Biochemist: The target is the BRCT domain of Drosophila melanogaster replication factor C subunit 1.

Its sequence: GSPDCLSGLTFVVTGVLESMEREEAESVIKEYGGKVMTVVGKKLKYLVVGEEAGPKKLAVAEELNIPILSEDGLFDLIREKSGIAKQVKEE

The starting antibody Fv, numbered sequentially along each chain: VH: QVQLVQSGAEVKKPGSSVKVSCKASGYNFDDSAISWVRQAPGQGLEWIGGINLFIDVTNYNAKFQGRVTITVDKSTTTAYMELSSLRSEDTAVYFCARLDPNDDKQAMDVWGQGTTVTVSS VL: DIQMTQSPSSLSASVGDRVTITCKASQSISDYLAWYQQKPGKAPKFLIYAASSLESGVPDRFSGSGSGTDFTLTISSLQPEDFATYFCQQHRDIPATFGQGTKLEIK

Structure prediction before any mutation:
């Protein structure tokens, strides 16, 4: 994907991810220009959730309409943002 | 100005409880987080716990779980920390500190003046 | 819990000296590290966030560096008001944990 395709987006990662450690997922987000937070605030754009994520964090995300991403969802977001960025530049 | 003002010094006997208050002003209290940190005489800093008011989530250091309760009164913009079953080793200065979860600092950027709690028989 | 170990525990220096304080985490904390200054009888004062970013109003003689497990705080030319105790603090995981402190004293 584009190296800055997540620029301006903020993430919290919680739980045990399927194929990578939490630290690895956070590193991926940072590599693509995203910002990783450890505290949930109102500017949070996405919650990335693995297995055994705390049910309280999930409930809060649903109440506040914060989109929840799986590990696959994170990579889908990266592909989507990279494709949109390339399409805009070609026009 | 952003300010945290704490209640006054307390002298307590072992086995009792203490409740320290922390009055916040100059910012949006409901969108912030408050942490409690203590410092025994001549010692370092120890995080007790905190509350993220935006999501209404409270976390405690496991060392204090079962003895500490953190609460807030949003109408008076005041946070409270209550520590029960006091022992002499709980003698310390207790600080409240603000964290703004909406900026990227994610640090305790404003501190109260501290409340000295002395536990002696 | 993530342990934070500071070195040295205390340090004597003269005005104008360059001083370096180190902080080591027991596991990677990326750049989720803050530095605080504390003078006797006072609350800690926030200096640095994200390992290297200075808080507004902090003199530029202070700098921070590091990522992962090894971090430093440097004061490039020590001033009389810099004699204090310095703490690092991680916020990667709960509980937040502090280093044991480094007391910087006048020689």
């Amino acid at each position: 994907g584009s190296p800055d395709c997540l620029s301006g987006l903020t993430f919290v990662v919680t739980g045990v991810l399927e194929s990578m450690e939490r630290e690895e997922a956070e590193s991926v987000i940072k590599e693509y220009g995203g910002k990783v937070m450890t505290v949930v605030g109102k500017k949070l754009k996405y919650l990335v959730v693995g297995e055994e994520a705390g049910p309280k964090k999930l409930a809060v995300a649903e109440e506040l309409n914060i989109p929840i991403l799986s590990e696959d969802g994170l990579f889908d977001l990266i592909r989507e943002k990279s494709g949109i960025a390339k399409q805009v530049k070609e026009e | 100005q952003v300010q945290l003002v704490q209640s006054g010094a307390e002298v307590k006997k072992p086995g009792s409880s203490v409740k320290v208050s922390c009055k916040a002003s100059g910012y949006n209290f409901d969108d912030s987080a408050i942490s409690w940190v203590r410092q025994a005489p001549g010692q370092g800093l120890e995080w007790i716990g905190g509350i993220n008011l935006f999501i209404d989530v409270t976390n405690y250091n496991a060392k204090f779980q079962g003895r500490v309760t953190i609460t807030v009164d949003k109408s008076t913009t005041t946070a409270y920390m209550e520590l029960s079953s006091l022992r002499s080793e709980d003698t310390a200065v207790y600080f409240c500190a603000r964290l703004d979860p909406n900026d990227d600092k994610q640090a305790m950027d404003v501190w109260g003046q501290g409340t000295t709690v002395t536990v002696s028989s | 819990d993530i342990q934070m170990t500071q070195s040295p525990s205390s340090l004597s220096a003269s005005v104008g000296d360059r001083v370096t304080i180190t902080c080591k985490a027991s596991q990677s904390i990326s750049d989720y590290l803050a530095w605080y200054q504390q003078k006797p009888g006072k609350a800690p004062k926030f200096l640095i966030y994200a390992a290297s970013s200075l808080e507004s109003g902090v003199p530029d003689r202070f700098s921070g560096s590091g990522s992962g497990t090894d971090f430093t705080l440097t004061i490039s030319s020590l001033q009389p008001e810099d004699f204090a105790t310095y703490f690092c603090q991680q916020h990667r995981d709960i509980p937040a944990t502090f280093g044991q402190g480094t007391k910087l004293e006048i020689k």

Structural biologist: Every structure and binding outcome here is predicted, not measured.

Biochemist: The first round pairs VH D104R with VL D93K. The aspartates form salt bridges with target Lys35 and Arg22, respectively. Would binding be unaffected?

Structural biologist: No, predicted binding drops sharply, and no reliable pose emerges. Both swaps put positive charge where the target is already positive, so repulsion is a plausible cause. The starting design remains the parent sequence.

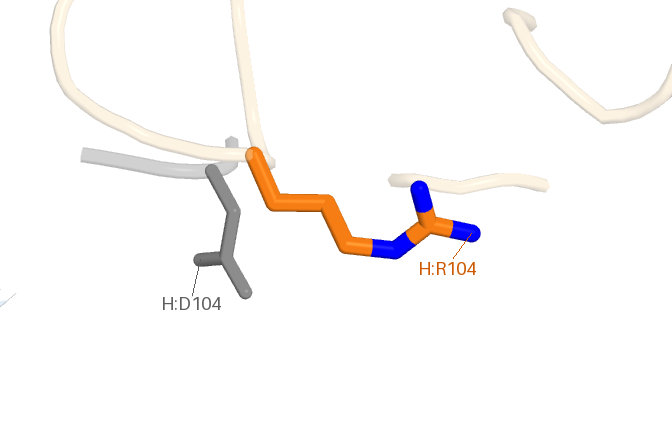
VH D104R, with the old binder laid onto the new pose, the old side chain gray and the new orange; target residues, blue in close-ups, are too distant to draw. The close-ups each come from a single predicted structure, whose polar contacts are dashed; the description keeps to bonds found in a majority of the models.

Biochemist: Next come VH N52F, F54N and N102G with VL D31F. On the target, Asn52 and Asn102 hydrogen-bond to the Val40 and Lys42 backbones, Phe54 rests against Gly41, Lys42 and Leu64, and Asp31 pairs with Lys30. Harmful or helpful?

Structural biologist: Very harmful in the prediction, which cannot place the antibody with confidence. Giving up hydrogen bonds, an aromatic contact and a salt bridge together probably costs too much.

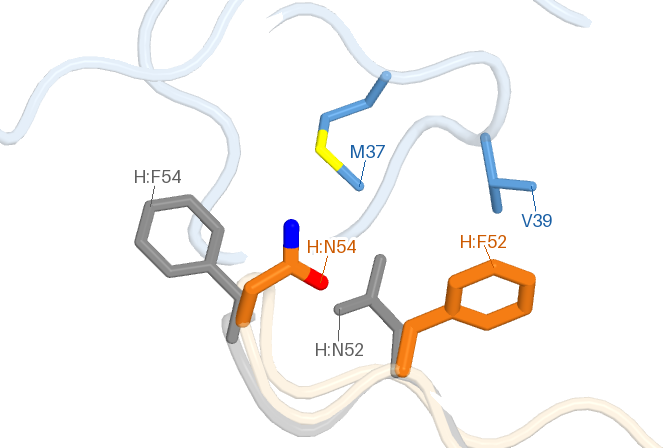
VH F54N and N52F near target Met37 and Val39, with the old binder laid onto the new pose.

Biochemist: VL Arg92 forms salt bridges with target Glu23 and Glu26, and VL Asp93 with target Arg22. Is R92K plus D93Y expected to enhance or reduce affinity?

Structural biologist: To reduce it greatly, leaving no dependable pose. Lysine keeps the charge, so the trouble may be its shorter reach, the missing acid, or both.

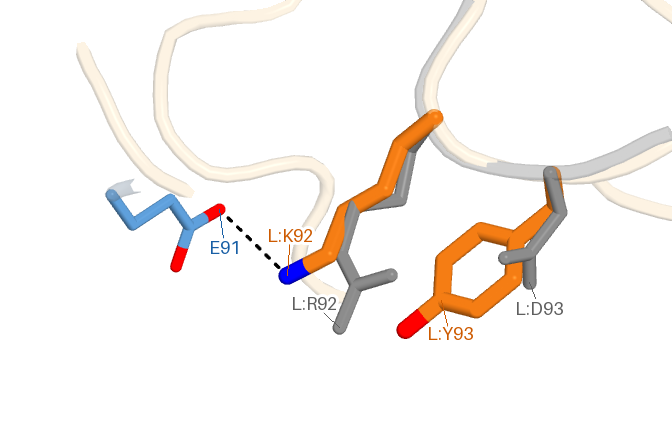
VL R92K and D93Y with target Glu91, the old binder superimposed on the new pose.

Biochemist: Now VH F54Y, I55V, V57I and N102D. On the target, Phe54 touches Gly41, Lys42 and Leu64, Ile55 meets Val40 and Val60, Val57 meets Lys56, and Asn102 bonds to the Lys42 backbone. What is the expected affinity change?

Structural biologist: An increase, making this the parent sequence. VH Tyr54 and Val55 keep the same partners, while VH Ile57 only grazes target Lys56 and Lys57. VH Asp102 hydrogen-bonds to the backbones of both target Lys42 and Lys43. An acid should suit that lysine-rich loop, though its contribution isn't isolated.

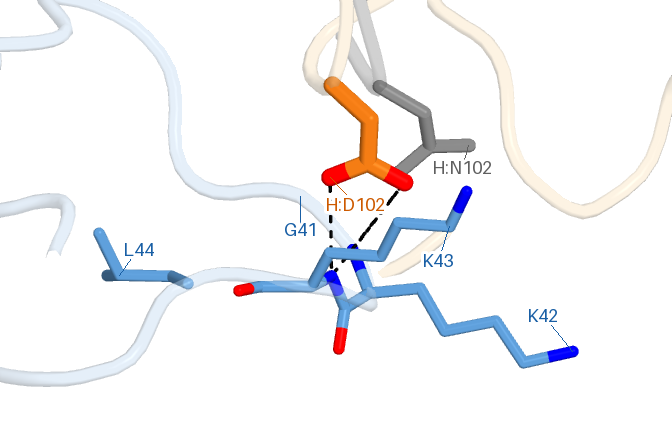
VH N102D beside target Gly41, Lys42, Lys43 and Leu44.

Biochemist: VH Asn52 hydrogen-bonds to the target's Val40 backbone. What's N52Y alone likely to do to binding?

Structural biologist: Likely enhance it, so the swap stays. Tyr52 lies against target Val39 and Val60, and VH Tyr54 takes over the Val40 backbone bond. VH Val55 trades target Val40 for Glu63. The ring seems to cover a hydrophobic patch while a neighbour satisfies the backbone.

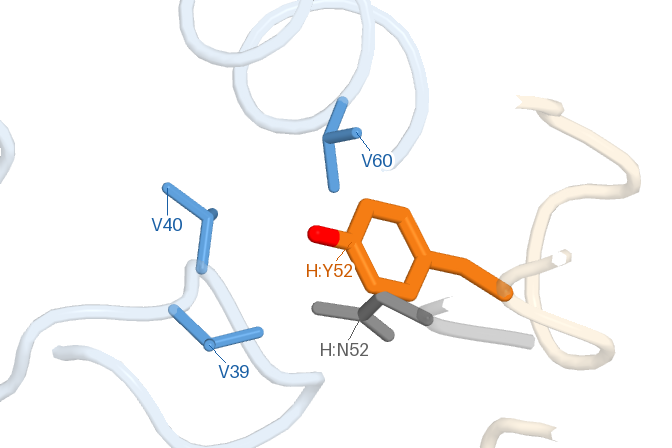
VH N52Y with target Val39, Val40 and Val60.

Biochemist: Take VH V55I, P101H and D102W with VL D31E. On the target, Val55 touches Val60, Glu63 and Leu64, Pro101 and Asp102 line the Val39 to Lys43 stretch, and Asp31 brushes Lys30. Would binding stay the same?

Structural biologist: No, modelled binding falls steeply, without a trustworthy pose. Histidine and tryptophan may be too bulky so close to the target's backbone.

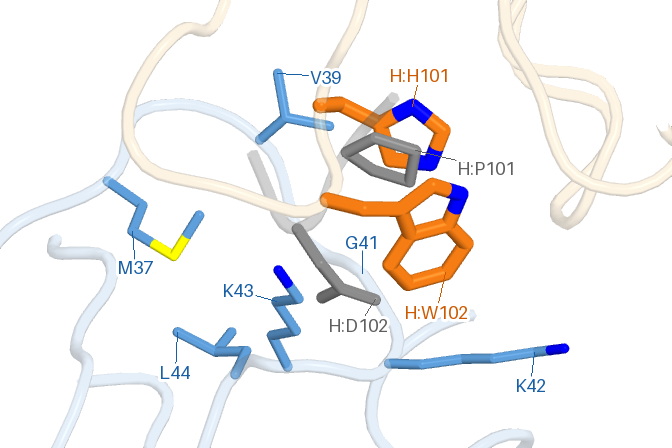
VH D102W and P101H with target Met37, Val39 and Gly41 through Leu44.

Biochemist: VH Asp104 lies against target Lys35 in a salt bridge. Is D104Y harmful or helpful?

Structural biologist: Neither; it is predicted to be roughly neutral, and the parent sequence stands. The tyrosine just reaches target Met37, while VL Tyr32 gains a hydrogen bond to target Glu26. Either the bridge matters little or that gain offsets it.

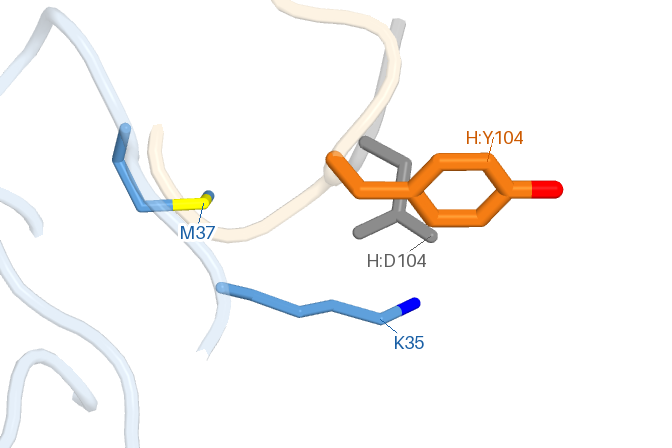
VH D104Y with target Lys35 and Met37.

Biochemist: VH Thr58 bonds through its backbone to target Lys56, and VH Asp104 still pairs with target Lys35. Is T58A plus D104E expected to enhance or reduce affinity?

Structural biologist: To enhance it, and both swaps carry forward. Ala58 keeps the backbone bond and Glu104 the salt bridge, so the contacts don't explain the gain.

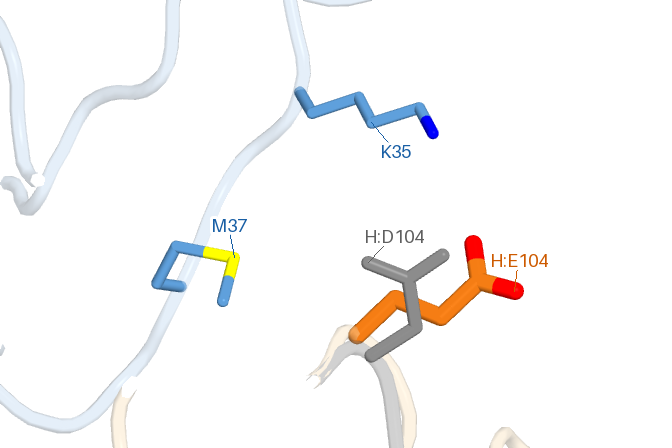
VH D104E with target Lys35 and Met37.

Biochemist: This round combines VH Y54F and Q106W with VL Y32N and S53T. On the target, Tyr54 bonds to the Val40 backbone, Gln106 bonds to Thr38 and Val39, Tyr32 touches Thr38, and Ser53 has no steady partner. What affinity change is expected?

Structural biologist: A large decrease. VH Phe54 and Trp106 still touch the target but lose those hydrogen bonds, and VL Asn32 hardly reaches Thr38. VH Glu104 also loses its salt bridge. I suspect packing alone can't replace bonds to this loop's backbone.

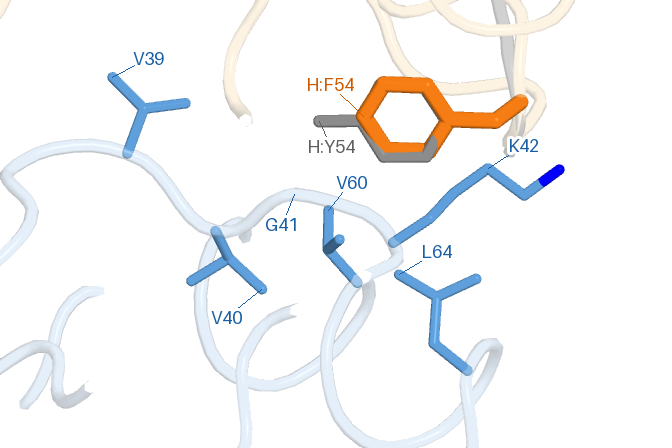
VH Y54F with target Val39 through Lys42, Val60 and Leu64.

Biochemist: Consider VH Y54Q, V55S, D102S and D103Y. Tyr54 and Val55 cover the target around Val40, Val60 and Leu64, Asp102 bonds to its Lys42 and Lys43 backbones, and Asp103 skims its Met37. What's that likely to do to binding?

Structural biologist: Likely diminish it severely; the antibody has no convincing placement. Polar replacements at VH 54 and 55 probably suit the hydrophobic patch poorly, and serine may be too short at 102.

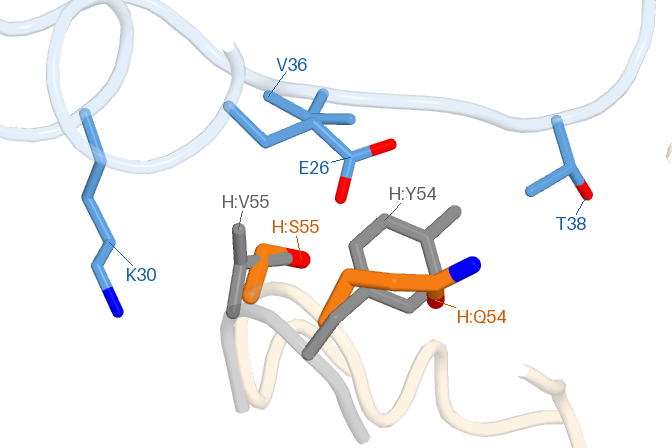
VH Y54Q and V55S with target Glu26, Lys30, Val36 and Thr38, the old binder laid onto the new pose.

Biochemist: Next are VH L53V and D56N with VL Y32N and H91Y. Neither VH residue has a steady target contact; VL Tyr32 touches target Thr38, and VL His91 hydrogen-bonds to it. Would binding be unaffected?

Structural biologist: No, predicted binding rises, and all four join the parent sequence. VL Asn32 and Tyr91 both sit against Thr38, with Tyr91 keeping the backbone bond. VL Arg92 gains a backbone bond to target Arg22, though VL Asp31 loses its bridge to target Lys30. A better fit around Thr38 may help, and Y32N is evidently tolerable in this company.

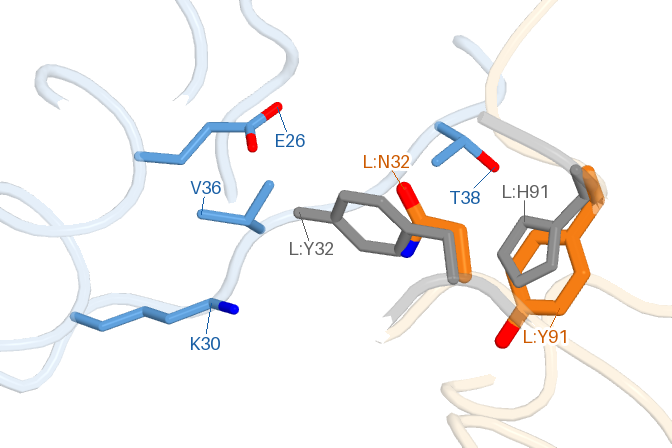
VL Y32N and H91Y with target Glu26, Lys30, Val36 and Thr38.

Biochemist: VL Asn32 touches target Thr38, while VL Arg92 lies against target Arg22 and pairs with Glu26. Is N32V plus R92H harmful or helpful?

Structural biologist: Harmful, as modelled. Val32 still touches Thr38 and His92 keeps a backbone bond to Arg22, but the Glu26 bridge disappears and VL Tyr91 loses its hold on Thr38. Either loss could matter.

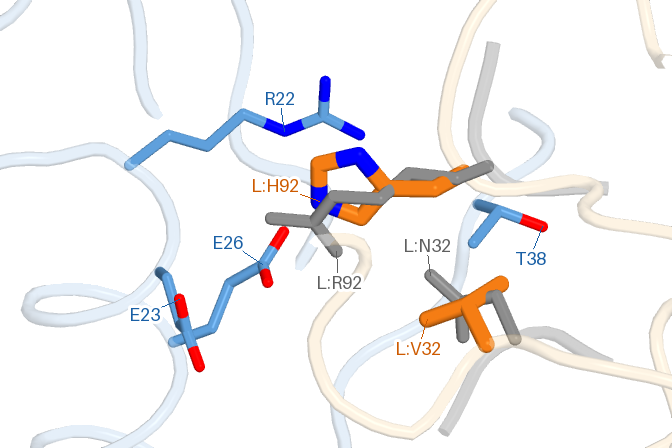
VL R92H and N32V with target Arg22, Glu23, Glu26 and Thr38.

Biochemist: Now VH D31W, I57Y and D102Q with VL S28K. On the target, Asp31 pairs with Lys42, Ile57 touches Ala59 and Val60, Asp102 bonds to the Lys42 and Lys43 backbones, and Ser28 bonds to Glu23. Enhancing or reducing?

Structural biologist: Expected to be strongly reducing. The VH replacements keep their packing, and Gln102 its hydrogen bonds, but Trp31 cannot form the salt bridge and VL Lys28 scarcely meets target Glu23. Removing two acids beside the target's lysines suggests charge matters even where contact survives.

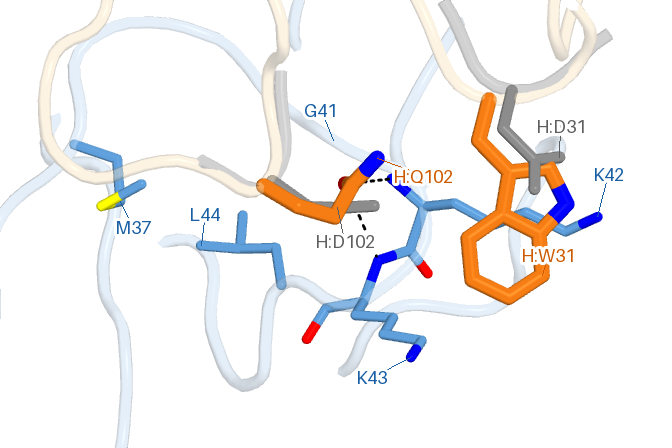
VH D102Q and D31W with target Met37 and Gly41 through Leu44.

Biochemist: VH Asp31, Tyr54 and Asp102 engage the target's loop around Lys42, and VH Val55 its helix around Val60. What is the expected affinity change for D31Q, Y54V, V55Y and D102H?

Structural biologist: A large decrease, with the pose too uncertain to read. The same two acids go, along with Tyr54's ring and hydroxyl, which probably leaves that loop poorly held.

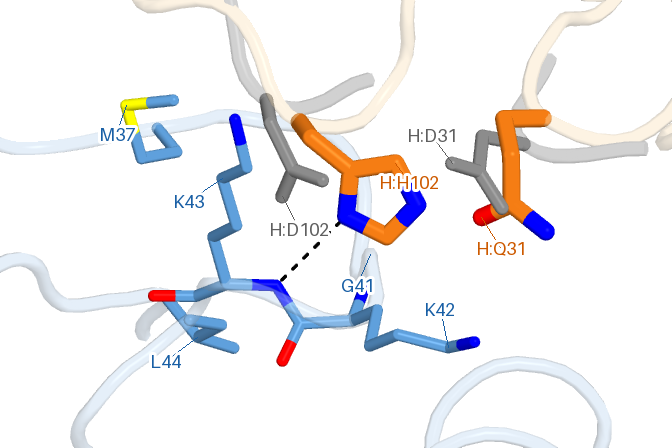
VH D102H and D31Q with target Met37 and Gly41 through Leu44.

Biochemist: VH Ala33 has no steady target contact, and VH Leu99 rests on target Val39. What are A33V and L99I likely to do to binding?

Structural biologist: Likely enhance it, giving a new parent sequence. Both replacements only graze Val39, which now packs against VH Gln106 instead of VH Tyr52. VH Gln106 and VL Tyr91 give up some hydrogen bonding to target Thr38, so the contacts offer no clear explanation.

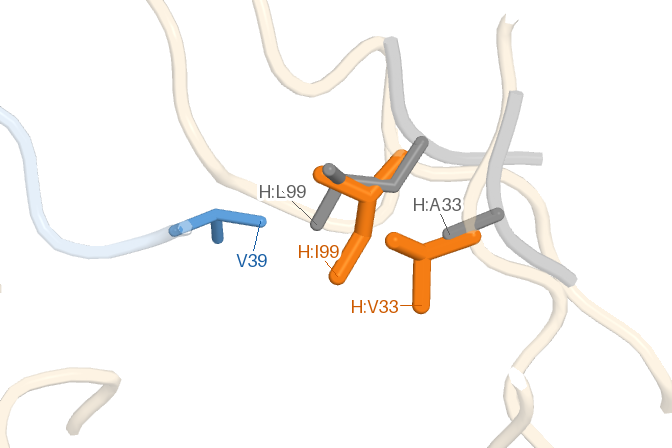
VH L99I and A33V with target Val39.

Biochemist: VH Tyr52 touches target Val60, and VH Asp102 meets target Gly41 and bonds to the Lys43 backbone. Would Y52P plus D102S leave binding unaffected?

Structural biologist: No, computed binding drops. Pro52 makes no steady contact, and Ser102 merely brushes target Met37. Both seem too short to reach the former partners.

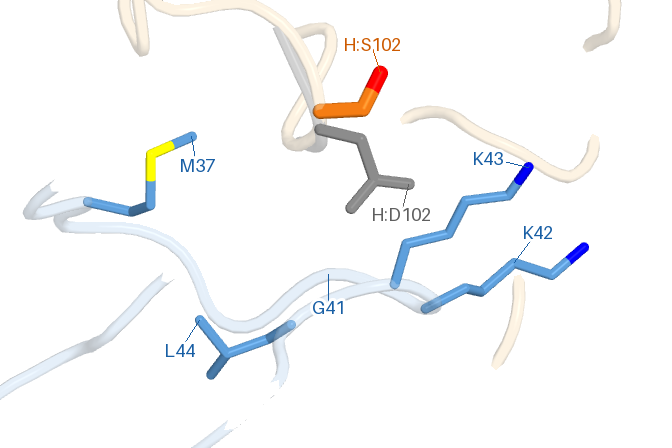
VH D102S with target Met37 and Gly41 through Leu44.

Biochemist: VH Asp31 pairs with target Lys42, and VL Asp93 with target Arg22. Is VH D31W plus VL D93Y harmful or helpful?

Structural biologist: Predicted to be harmful. Trp31 lies against Lys42, and Tyr93 hardly touches Arg22. Both salt bridges vanish, as does the one from VH Asp30 to Lys42. Aromatic bulk appears a poor substitute for complementary charge.

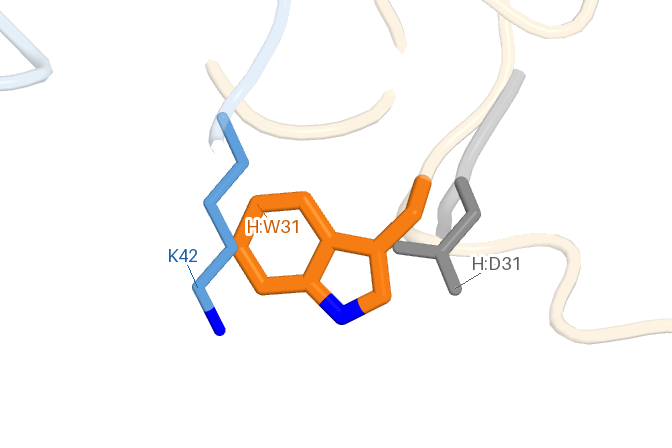
VH D31W with target Lys42.

Biochemist: Take VH D31N, A58V and Q106Y with VL D93N. The aspartates make those same bridges, Ala58's backbone bonds to target Lys56, and Gln106 bonds to the target's Thr38 and Val39 backbones. Enhancing or reducing?

Structural biologist: Expected to be reducing. VH Val58 keeps its bond and VL Asn93 hydrogen-bonds to target Arg22, but VH Asn31 only skims target Lys42, and VH Tyr106 packs without the backbone bonds. Lost charge and lost hydrogen bonds are both plausible causes.

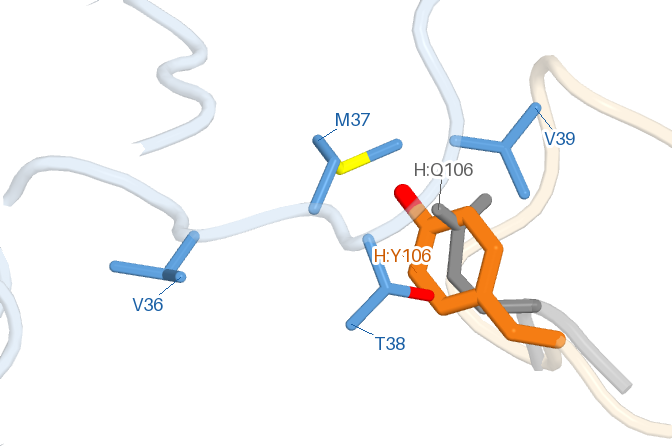
VH Q106Y with target Val36 through Val39.

Biochemist: Which design comes out best overall?

Structural biologist: The parent sequence established by A33V and L99I, predicted to bind far better than the start, with a confidently modelled interface. It carries VH A33V, N52Y, L53V, F54Y, I55V, D56N, V57I, T58A, L99I, N102D and D104E, plus VL Y32N and H91Y.

Its sequence: VH: QVQLVQSGAEVKKPGSSVKVSCKASGYNFDDSVISWVRQAPGQGLEWIGGIYVYVNIANYNAKFQGRVTITVDKSTTTAYMELSSLRSEDTAVYFCARIDPDDEKQAMDVWGQGTTVTVSS VL: DIQMTQSPSSLSASVGDRVTITCKASQSISDNLAWYQQKPGKAPKFLIYAASSLESGVPDRFSGSGSGTDFTLTISSLQPEDFATYFCQQYRDIPATFGQGTKLEIK

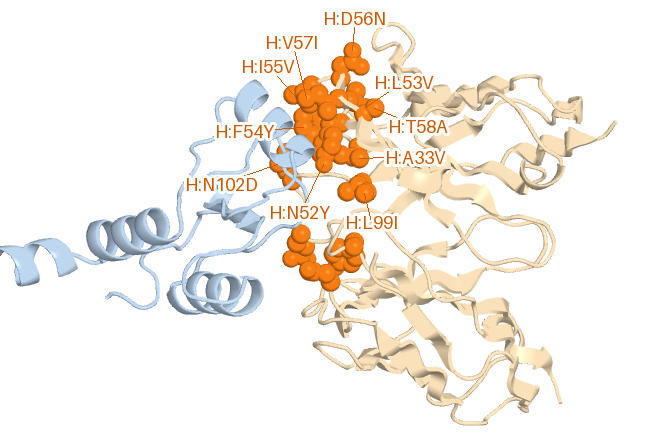
The final complex, target pale blue and binder pale orange, with side chains that differ from the start as orange spheres.

Biochemist: So what does this target want from a binder?

Structural biologist: The predictions favor hydrogen bonds to the backbone of its Thr38 to Lys43 loop, supplied by VH Tyr54, Asp102 and Gln106, with VH Pro101 and VL Tyr91 packed alongside. They also favor hydrophobic cover for the target's helix around Val60 and Leu64, from VH Tyr52, Tyr54, Val55 and Ile57. Around these belong complementary charges: acids at VH 30 and 31 for target Lys42, an acid at VL 93 for target Arg22, and arginine at VL 92 for target Glu26. The bridges to target Lys30 and Lys35 look dispensable.

They disfavor removing the acids at VH 31, VH 102 or VL 93, replacing VH Tyr54, or putting aromatics at VH 101, 102 or 106. Those warnings all come from combined swaps, and VH N52Y is the only predicted gain traced to a single change.